A lysine on one of the target's helices sits at the centre of this site, with a largely hydrophobic patch nearby. The target is a VapC family toxin from a Bacteroidota type II toxin-antitoxin system, and the binder is a 122-residue nanobody. All structures and outcomes here come from computation, and none has been measured.

Target sequence: MNGIDLQAFCDTNIAIYLLSGDEHLAELLQGMDTKLSFITELELLSKPNITPGETVKTKAFINQCTVVDISPAIKKKVIEIRLKMKIKLPDAIIAASAITLGLPIITADKQFEKIPGLSAIIVNR

Starting nanobody: EVQLQASGGGFVQPGGSLRLSCAASGATSGIIAMGWFRQAPGKEREFVSAIDAKNDKIHYYADSVKGRFTISRDNSKNTVYLQMNSLRAEDTATYYCAWAGLRDLWSDFDYWGQGTQVTVSS

Predicted structure:
Amino acid sequence: MNGIDLQAFCDTNIAIYLLSGDEHLAELLQGMDTKLSFITELELLSKPNITPGETVKTKAFINQCTVVDISPAIKKKVIEIRLKMKIKLPDAIIAASAITLGLPIITADKQFEKIPGLSAIIVNR
Amino acid sequence: EVQLQASGGGFVQPGGSLRLSCAASGATSGIIAMGWFRQAPGKEREFVSAIDAKNDKIHYYADSVKGRFTISRDNSKNTVYLQMNSLRAEDTATYYCAWAGLRDLWSDFDYWGQGTQVTVSS
């Protein structure tokens, strides 16, 4: 059982670290079934002044991942999280998606460790 | 490192066709896309076409070449082709094949071949 048992969400900042050429992070994500929220997909593709080459490269990365769309269960969890703690809406959507699917999140942002029901794997820059 | 060899350039009349080839050697793990860029004298290099490494049914084209150029990949997955039909004078440029790795998503493609000249003239 290779790759399919290793599933995790990757937040937008982790995807941005791949843009910086982080070799350790690329190795960590290799062989995993990487999940992205639709929010992350939008943020990666809507970078100001993105070029056609950057767009293609970013789309190719996203195509190696599984994009998770919004759902009623995720919306409910977003509301629950944001009623209990101060967190930006995009981050709440990513966290809620991981919680709803029962998956950990790979992130550099320690705020995710404080979210009840979320398993966070904190990576250091 | 991936090393790229581009070929197939030449002189052709308007309306003609050429087929460019890009052969890769070296370590190809971590490649996510392969494609072509071009640069005409006095202009900036521009994207032409690309193919997704995981799913070679996923093709990208610049608007200026859509419908005239077709990107494809051989069965061994080591060579990428650009079939250029209905060529026009504005297609005259040096064509570069380029491959993209997983890292540096918001940068140019990572590996570049030497250019091959395409000249479309009467």
């Amino acid at each position: 059982m290779n790759g399919i048992d290793l599933q995790a969400f990757c937040d937008t900042n982790i995807a941005i670290y791949l843009l910086s050429g982080d070799e350790h992070l690329a190795e960590l994500l290799q062989g995993m079934d990487t999940k992205l929220s639709f929010i992350t997909e939008l943020e990666l593709l809507s970078k100001p002044n993105i070029t056609p080459g950057e767009t293609v490269k970013t789309k190719a990365f996203i195509n190696q991942c599984t994009v998770v769309d919004i759902s009623p269960a995720i919306k409910k969890k977003v509301i629950e999280i944001r009623l209990k703690m101060k967190i930006k809406l995009p981050d709440a959507i990513i966290a809620a998606s991981a919680i709803t699917l029962g998956l950990p999140i790979i992130t550099a942002d320690k705020q995710f460790e404080k979210i009840p029901g979320l398993s966070a794997i904190i990576v250091n820059r | 490192e991936v090393q790229l060899q581009a070929s197939g350039g030449g002189f052709v009349q308007p309306g003609g066709s050429l087929r460019l080839s890009c052969a890769a050697s070296g370590a190809t793990s971590g490649i996510i896309a392969m494609g072509w860029f071009r640069q005409a004298p006095g202009k900036e290099r521009e994207f032409v076409s690309a193919i997704d490494a995981k799913n070679d049914k996923i093709h990208y084209y610049a608007d200026s070449v859509k419908g005239r150029f077709t990107i494809s990949r051989d069965n061994s997955k080591n060579t990428v082709y650009l079939q250029m039909n209905s060529l026009r004078a504005e297609d005259t440029a040096t064509y570069y094949c380029a491959w993209a790795g997983l890292r540096d998503l918001w940068s140019d493609f990572d590996y570049w071949g030497q250019g091959t000249q395409v000249t479309v003239s009467s």

Numbering is sequential along each chain, rather than by an antibody scheme. The lysine is target K57, which the binder's CDR3 loop meets through packing, hydrogen bonds and a salt bridge. Changes are always in the binder, and each variant is compared with the baseline, the best design so far.

## Variant 1

Is L102Y/D110I positive, negative or null for affinity?

Prediction: Strongly negative, most likely. In the baseline's CDR3, L102 rests against target A26 and D110 forms the salt bridge with target K57. The variant has no reliable docked structure. Isoleucine cannot pair with a charge, a plausible cost, though the two changes are not separated here.

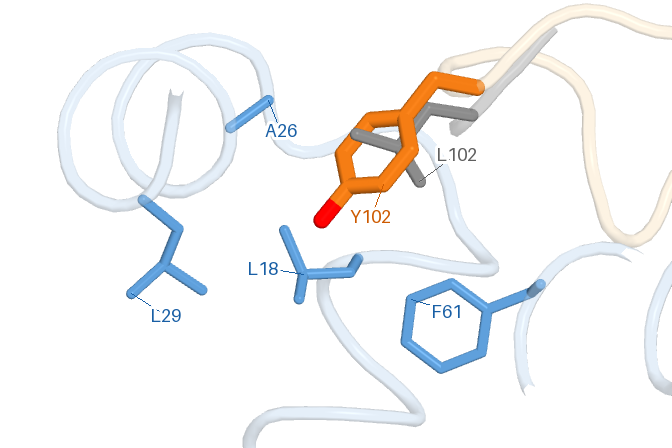
L102Y beside target L18, A26, L29 and F61, with the old side chain gray, the new one orange and target residues blue. The close-ups each come from a single predicted structure, whose polar contacts are dashed; the discussion ignores those that don't recur across predictions.

## Variant 2

Could K54L/R103H/W106N weaken the interaction?

Prediction: Unlikely; it should stay similar. In CDR2, leucine meets target Q64 as lysine did. In CDR3, H103 loses arginine's backbone hydrogen bond to target K57. N106 only grazes target L19 and S20, whereas tryptophan filled the patch of I16, L19, L44 and K47. The contacts do not explain why these losses cost so little.

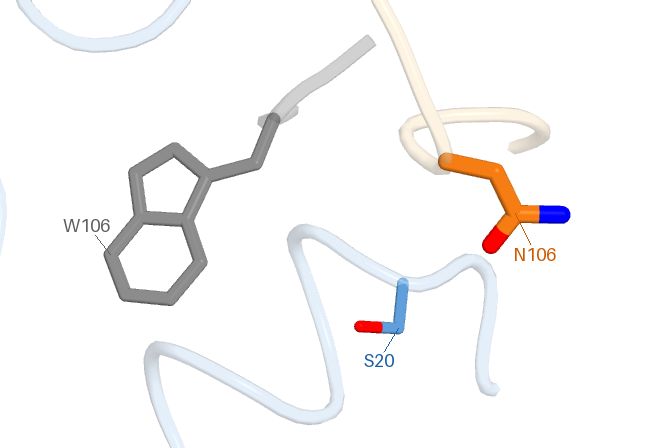
W106N near target S20, with the old binder laid onto the new pose.

## Variant 3

Should A100E/R103H/S107K be considered a gain-of-binding variant?

Prediction: No, it should lose a great deal of binding. All three original CDR3 residues touch target K57, and the variant finds no dependable pose. Since R103H is tolerated in variant 2, suspicion falls on the long, charged side chains replacing small A100 and S107, which may crowd the lysine.

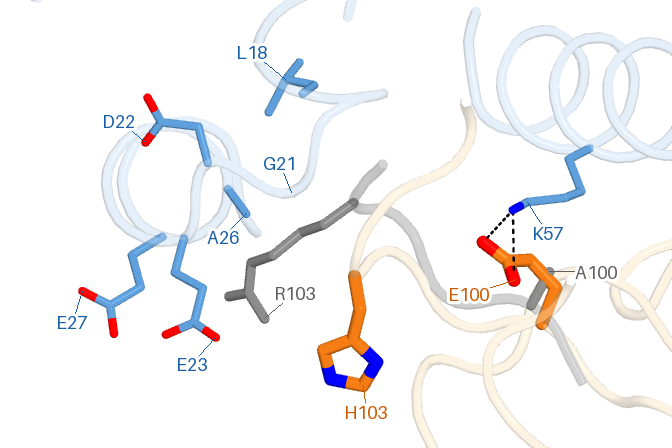
R103H and A100E with target residues including G21, E23, A26 and K57.

## Variant 4

Compared with the baseline, does I31Y/K54F improve binding?

Prediction: No, binding is expected to decline. In CDR1, I31 brushes target Q64, while tyrosine makes no lasting contact. F54 still meets target Q64, but binder I32 loses its packing against that residue and target F61. The added rings may nudge this edge of the binder out of place.

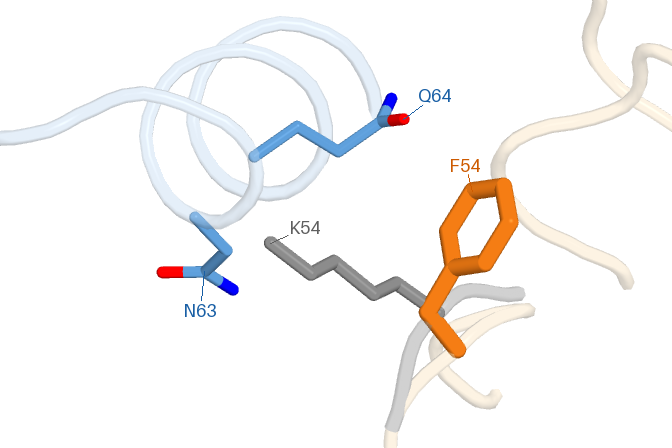
K54F beside target N63 and Q64.

## Variant 5

Does G101K/L102N/L105Q help or hurt?

Prediction: It hurts badly in the model, leaving no trustworthy pose. In the baseline, G101 skims target K57, L102 touches A26, and L105 nestles against L19, K57 and F61. Polar replacements probably suit this greasy surface poorly, and a new lysine may repel target K57.

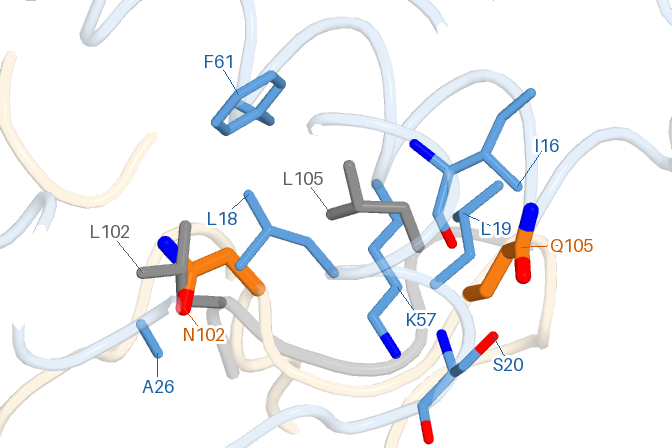
L105Q and L102N near target L19, A26, K57 and F61, with the variant laid onto the earlier design's pose.

## Variant 6

Is W106Y/F109H positive, negative or null for affinity?

Prediction: Strongly negative, most likely. Y106 keeps target L19 but gives up tryptophan's contacts with I16, L44 and K47, instead touching E54 and hydrogen-bonding to T58. F109 covers target G53 and V56, whereas the more polar histidine holds no steady contact. Because variant 2 tolerates losing the tryptophan, F109H is the likelier cause, though it is not tested alone.

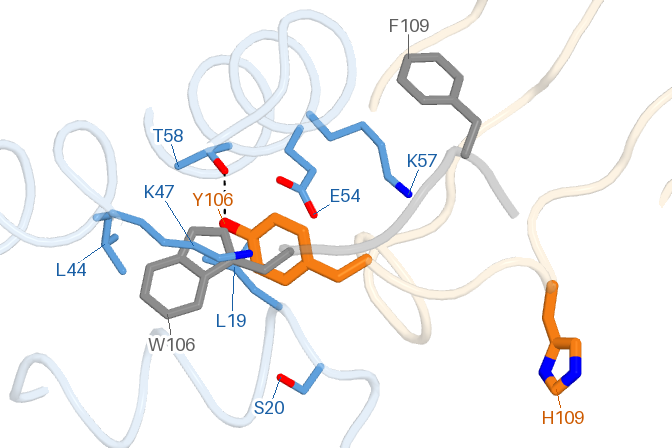
W106Y and F109H with target residues including L19, L44, E54 and T58.

## Variant 7

Could G101P/D104P weaken the interaction?

Prediction: Yes, it likely weakens it greatly. P101 grazes target K57 much as glycine did. D104 hydrogen-bonds to the backbone of target L18 and G21 and leans on L19; proline keeps only the backbone bond to K57. Proline restricts the chain and has no amide hydrogen, so these changes may distort CDR3.

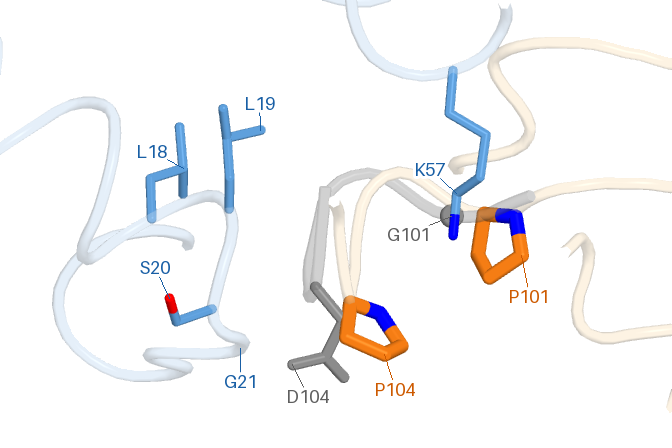
D104P and G101P near target L18, L19, G21 and K57.

## Variant 8

Should D56S/D104N be considered a gain-of-binding variant?

Prediction: No, the effect is expected to be neutral. Position 56 in CDR2 makes no steady contact either way. N104 trades aspartate's contacts with target L18, L19 and G21 for packing on S20, and retains the backbone bond to K57. Those lost contacts seem dispensable, which points to loop shape as the trouble in variant 7.

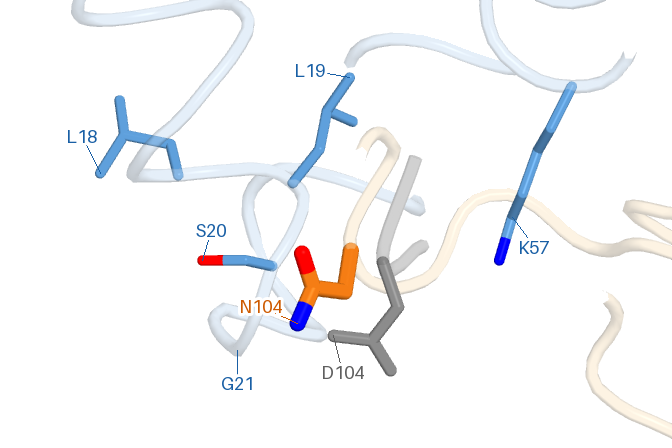
D104N near target L18, L19, S20, G21 and K57.

## Variant 9

Compared with the baseline, does L102Y/L105Y/W106Y improve binding?

Prediction: Yes, modelled binding improves, and this becomes the baseline. Y102 leaves target A26 to cover L19 and F61, where L105 used to lie, and bonds backbone to backbone with G21. Y105 takes over the tryptophan's place against target I16, L19, L44 and K47, including the hydrogen bond to the L44 backbone. Y106 touches just target I16, and binder D108 gains a hydrogen bond to target T51.

Tyrosine offers a flat ring and a polar tip, apt for a hydrophobic surface edged with backbone groups. L102Y and W106Y each appear in earlier variants that fare poorly, so the benefit may depend on the loop rearranging as a whole.

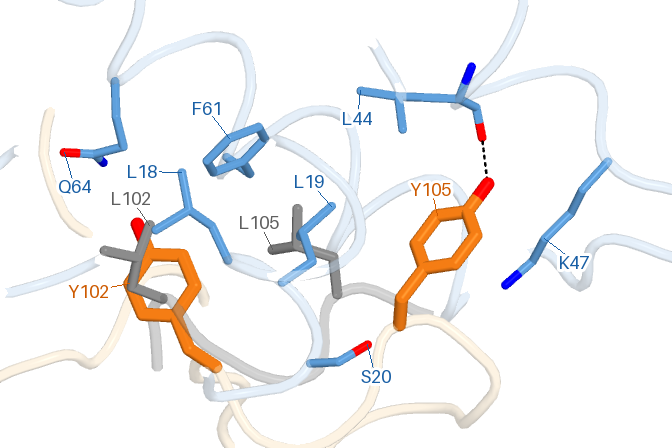
L105Y and L102Y with target residues including L19, L44, K47 and F61.

## Variant 10

Does Y102W/Y105L/Y106W help or hurt?

Prediction: It hurts modelled binding severely. L105 and W106 return to roughly their starting places. W102 keeps target F61 and reaches L18, L29 and Q30, but lacks tyrosine's contacts with L19 and G21. Binder D108 also loses target T51. The loop appears to fall back to its earlier arrangement, and the larger ring does not compensate.

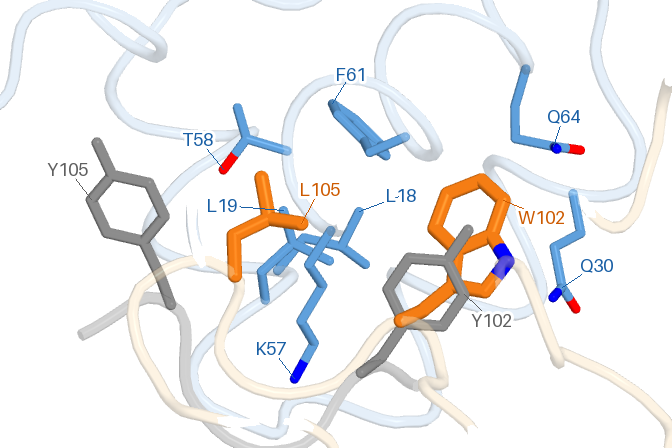
Y105L and Y102W with target residues including L18, L19, Q30, K57 and F61.

## Variant 11

Is I32D/D108L positive, negative or null for affinity?

Prediction: Strongly negative, most likely, with no credible docked structure. In the baseline, CDR1's I32 lies against target K57, A60 and F61, while CDR3's D108 hydrogen-bonds to T51. Aspartate puts a charge on a mostly nonpolar surface, and leucine's side chain cannot hydrogen-bond. Either could be responsible.

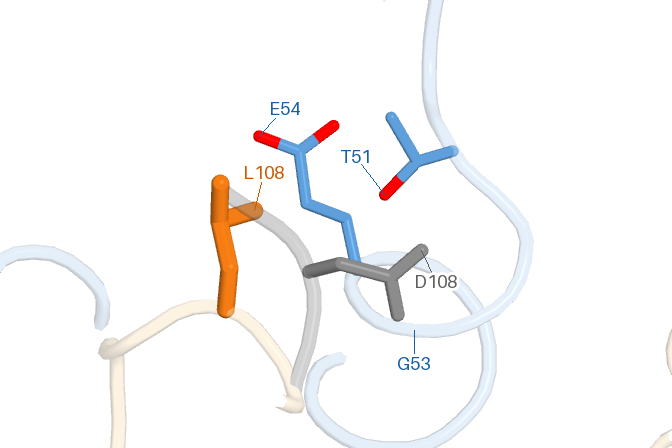
D108L near target T51, G53 and E54.

## Variant 12

Could Y102W/Y106W weaken the interaction?

Prediction: Yes, it likely weakens it sharply. W102 keeps target F61 but swaps L19 and G21 for A26. W106 extends beyond target I16 to S20 and K47, while the unchanged binder Y105 loses its packing on target I16 and L44. The bulkier neighbours may be pushing Y105 out of its seat.

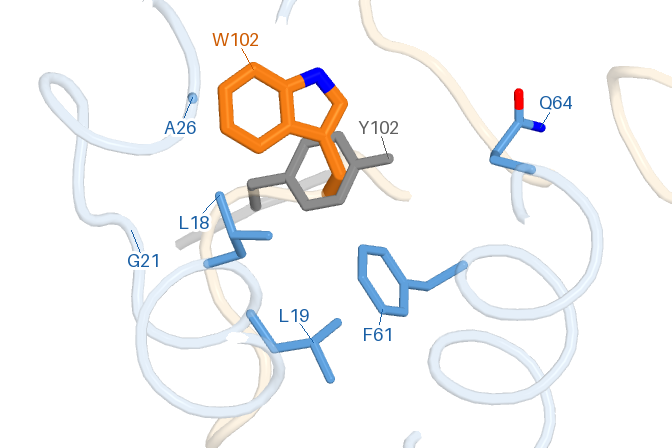
Y102W with target residues including L19, G21, A26 and F61.

## Variant 13

Should D104S/Y105L/Y106W be considered a gain-of-binding variant?

Prediction: No, a large loss is expected. S104 drops aspartate's backbone bond to target L19. L105 returns to target L19, K57 and F61, and W106 reclaims the patch around L44. Binder Y102, although retained, loses target L19 and G21, suggesting that its placement depends on its neighbours.

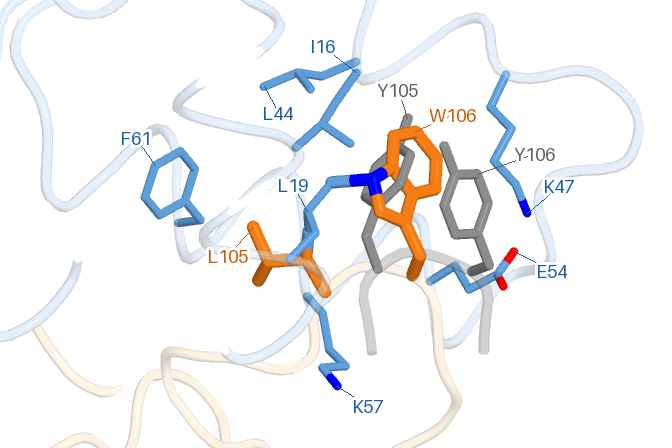
Y105L and Y106W with target residues including I16, L19, L44 and F61.

## Variant 14

Compared with the baseline, does D104R/D108T improve binding?

Prediction: No, modelled binding declines. R104 bonds to the backbone of target G21 in place of L19 and K57. The shorter T108 no longer reaches target T51 or G53, and binder Y102 loses target L19, G21 and F61. Removing acidic side chains near target K57, or adding arginine's bulk, may unsettle the loop.

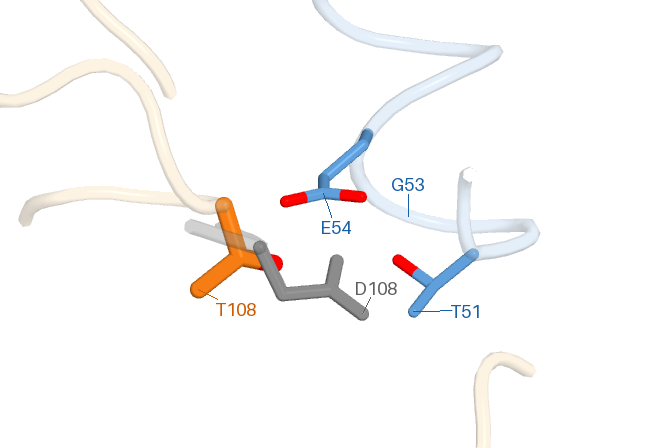
D108T near target T51, G53 and E54.

## Variant 15

Does K54S/R103K help or hurt?

Prediction: It helps in the model, and both changes are kept. S54 meets target Q64 as lysine did, and K103, like arginine, only skims target L19, S20 and G21. Binder D52 gains packing against target A60. A smaller residue at 54 may let CDR2 settle closer, but the contacts say little about the gain, and neither change is isolated.

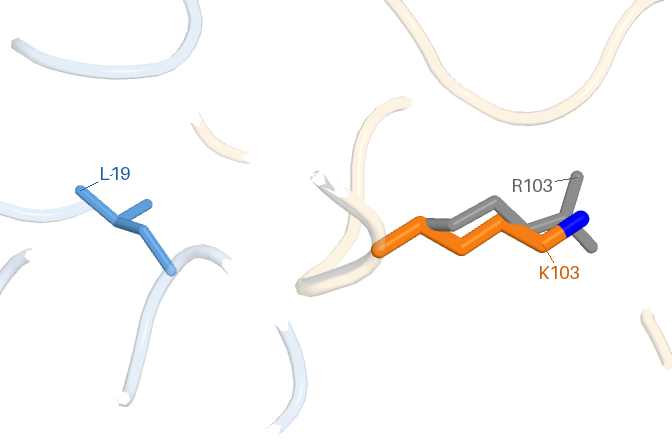
R103K near target L19.

## What this target wants

The best design overall is variant 15, which carries K54S/L102Y/R103K/L105Y/W106Y. It is predicted to bind far better than the starting nanobody, with a confidently modelled interface.

Final nanobody: EVQLQASGGGFVQPGGSLRLSCAASGATSGIIAMGWFRQAPGKEREFVSAIDASNDKIHYYADSVKGRFTISRDNSKNTVYLQMNSLRAEDTATYYCAWAGYKDYYSDFDYWGQGTQVTVSS

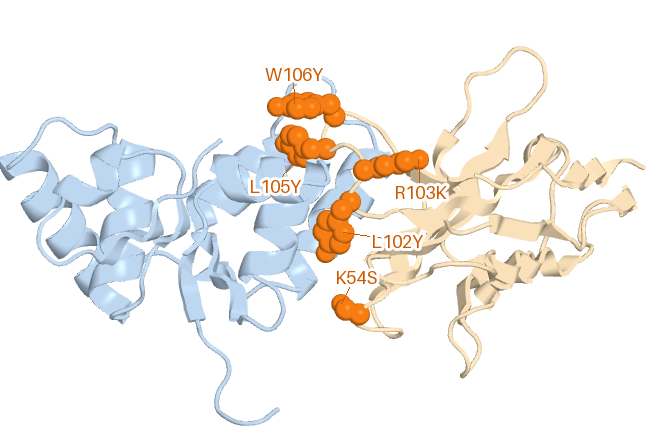
The final complex, with the target pale blue, the binder pale orange and side chains that differ from the start as orange spheres.

The predictions favor a CDR3 with three tyrosines working together: Y102 over target L19 and F61, Y105 against I16, L19, L44 and K47, and Y106 beside I16. Around target K57 they favor small residues at binder positions 100 and 107, backbone hydrogen bonds from the loop, and acidic D110 for the salt bridge. Binder D108 supplies a polar link to target T51.

Along that same helix, the favored designs keep hydrophobic I32 against target A60 and F61, and aromatic F109 against G53 and V56. Framework residues F37, F47 and Y60 add packing, and binder D52 and Y60 hydrogen-bond to target N63, though none of these is varied. Binder positions 54 and 103 allow some variety, with serine and lysine the best pairing seen.

The predictions disfavor prolines in CDR3, long charged side chains crowding target K57, polar replacements at binder positions 32 and 109, and tryptophans introduced among the three tyrosines. Every variant combines several changes, so these preferences are firmer for combinations than for any single residue.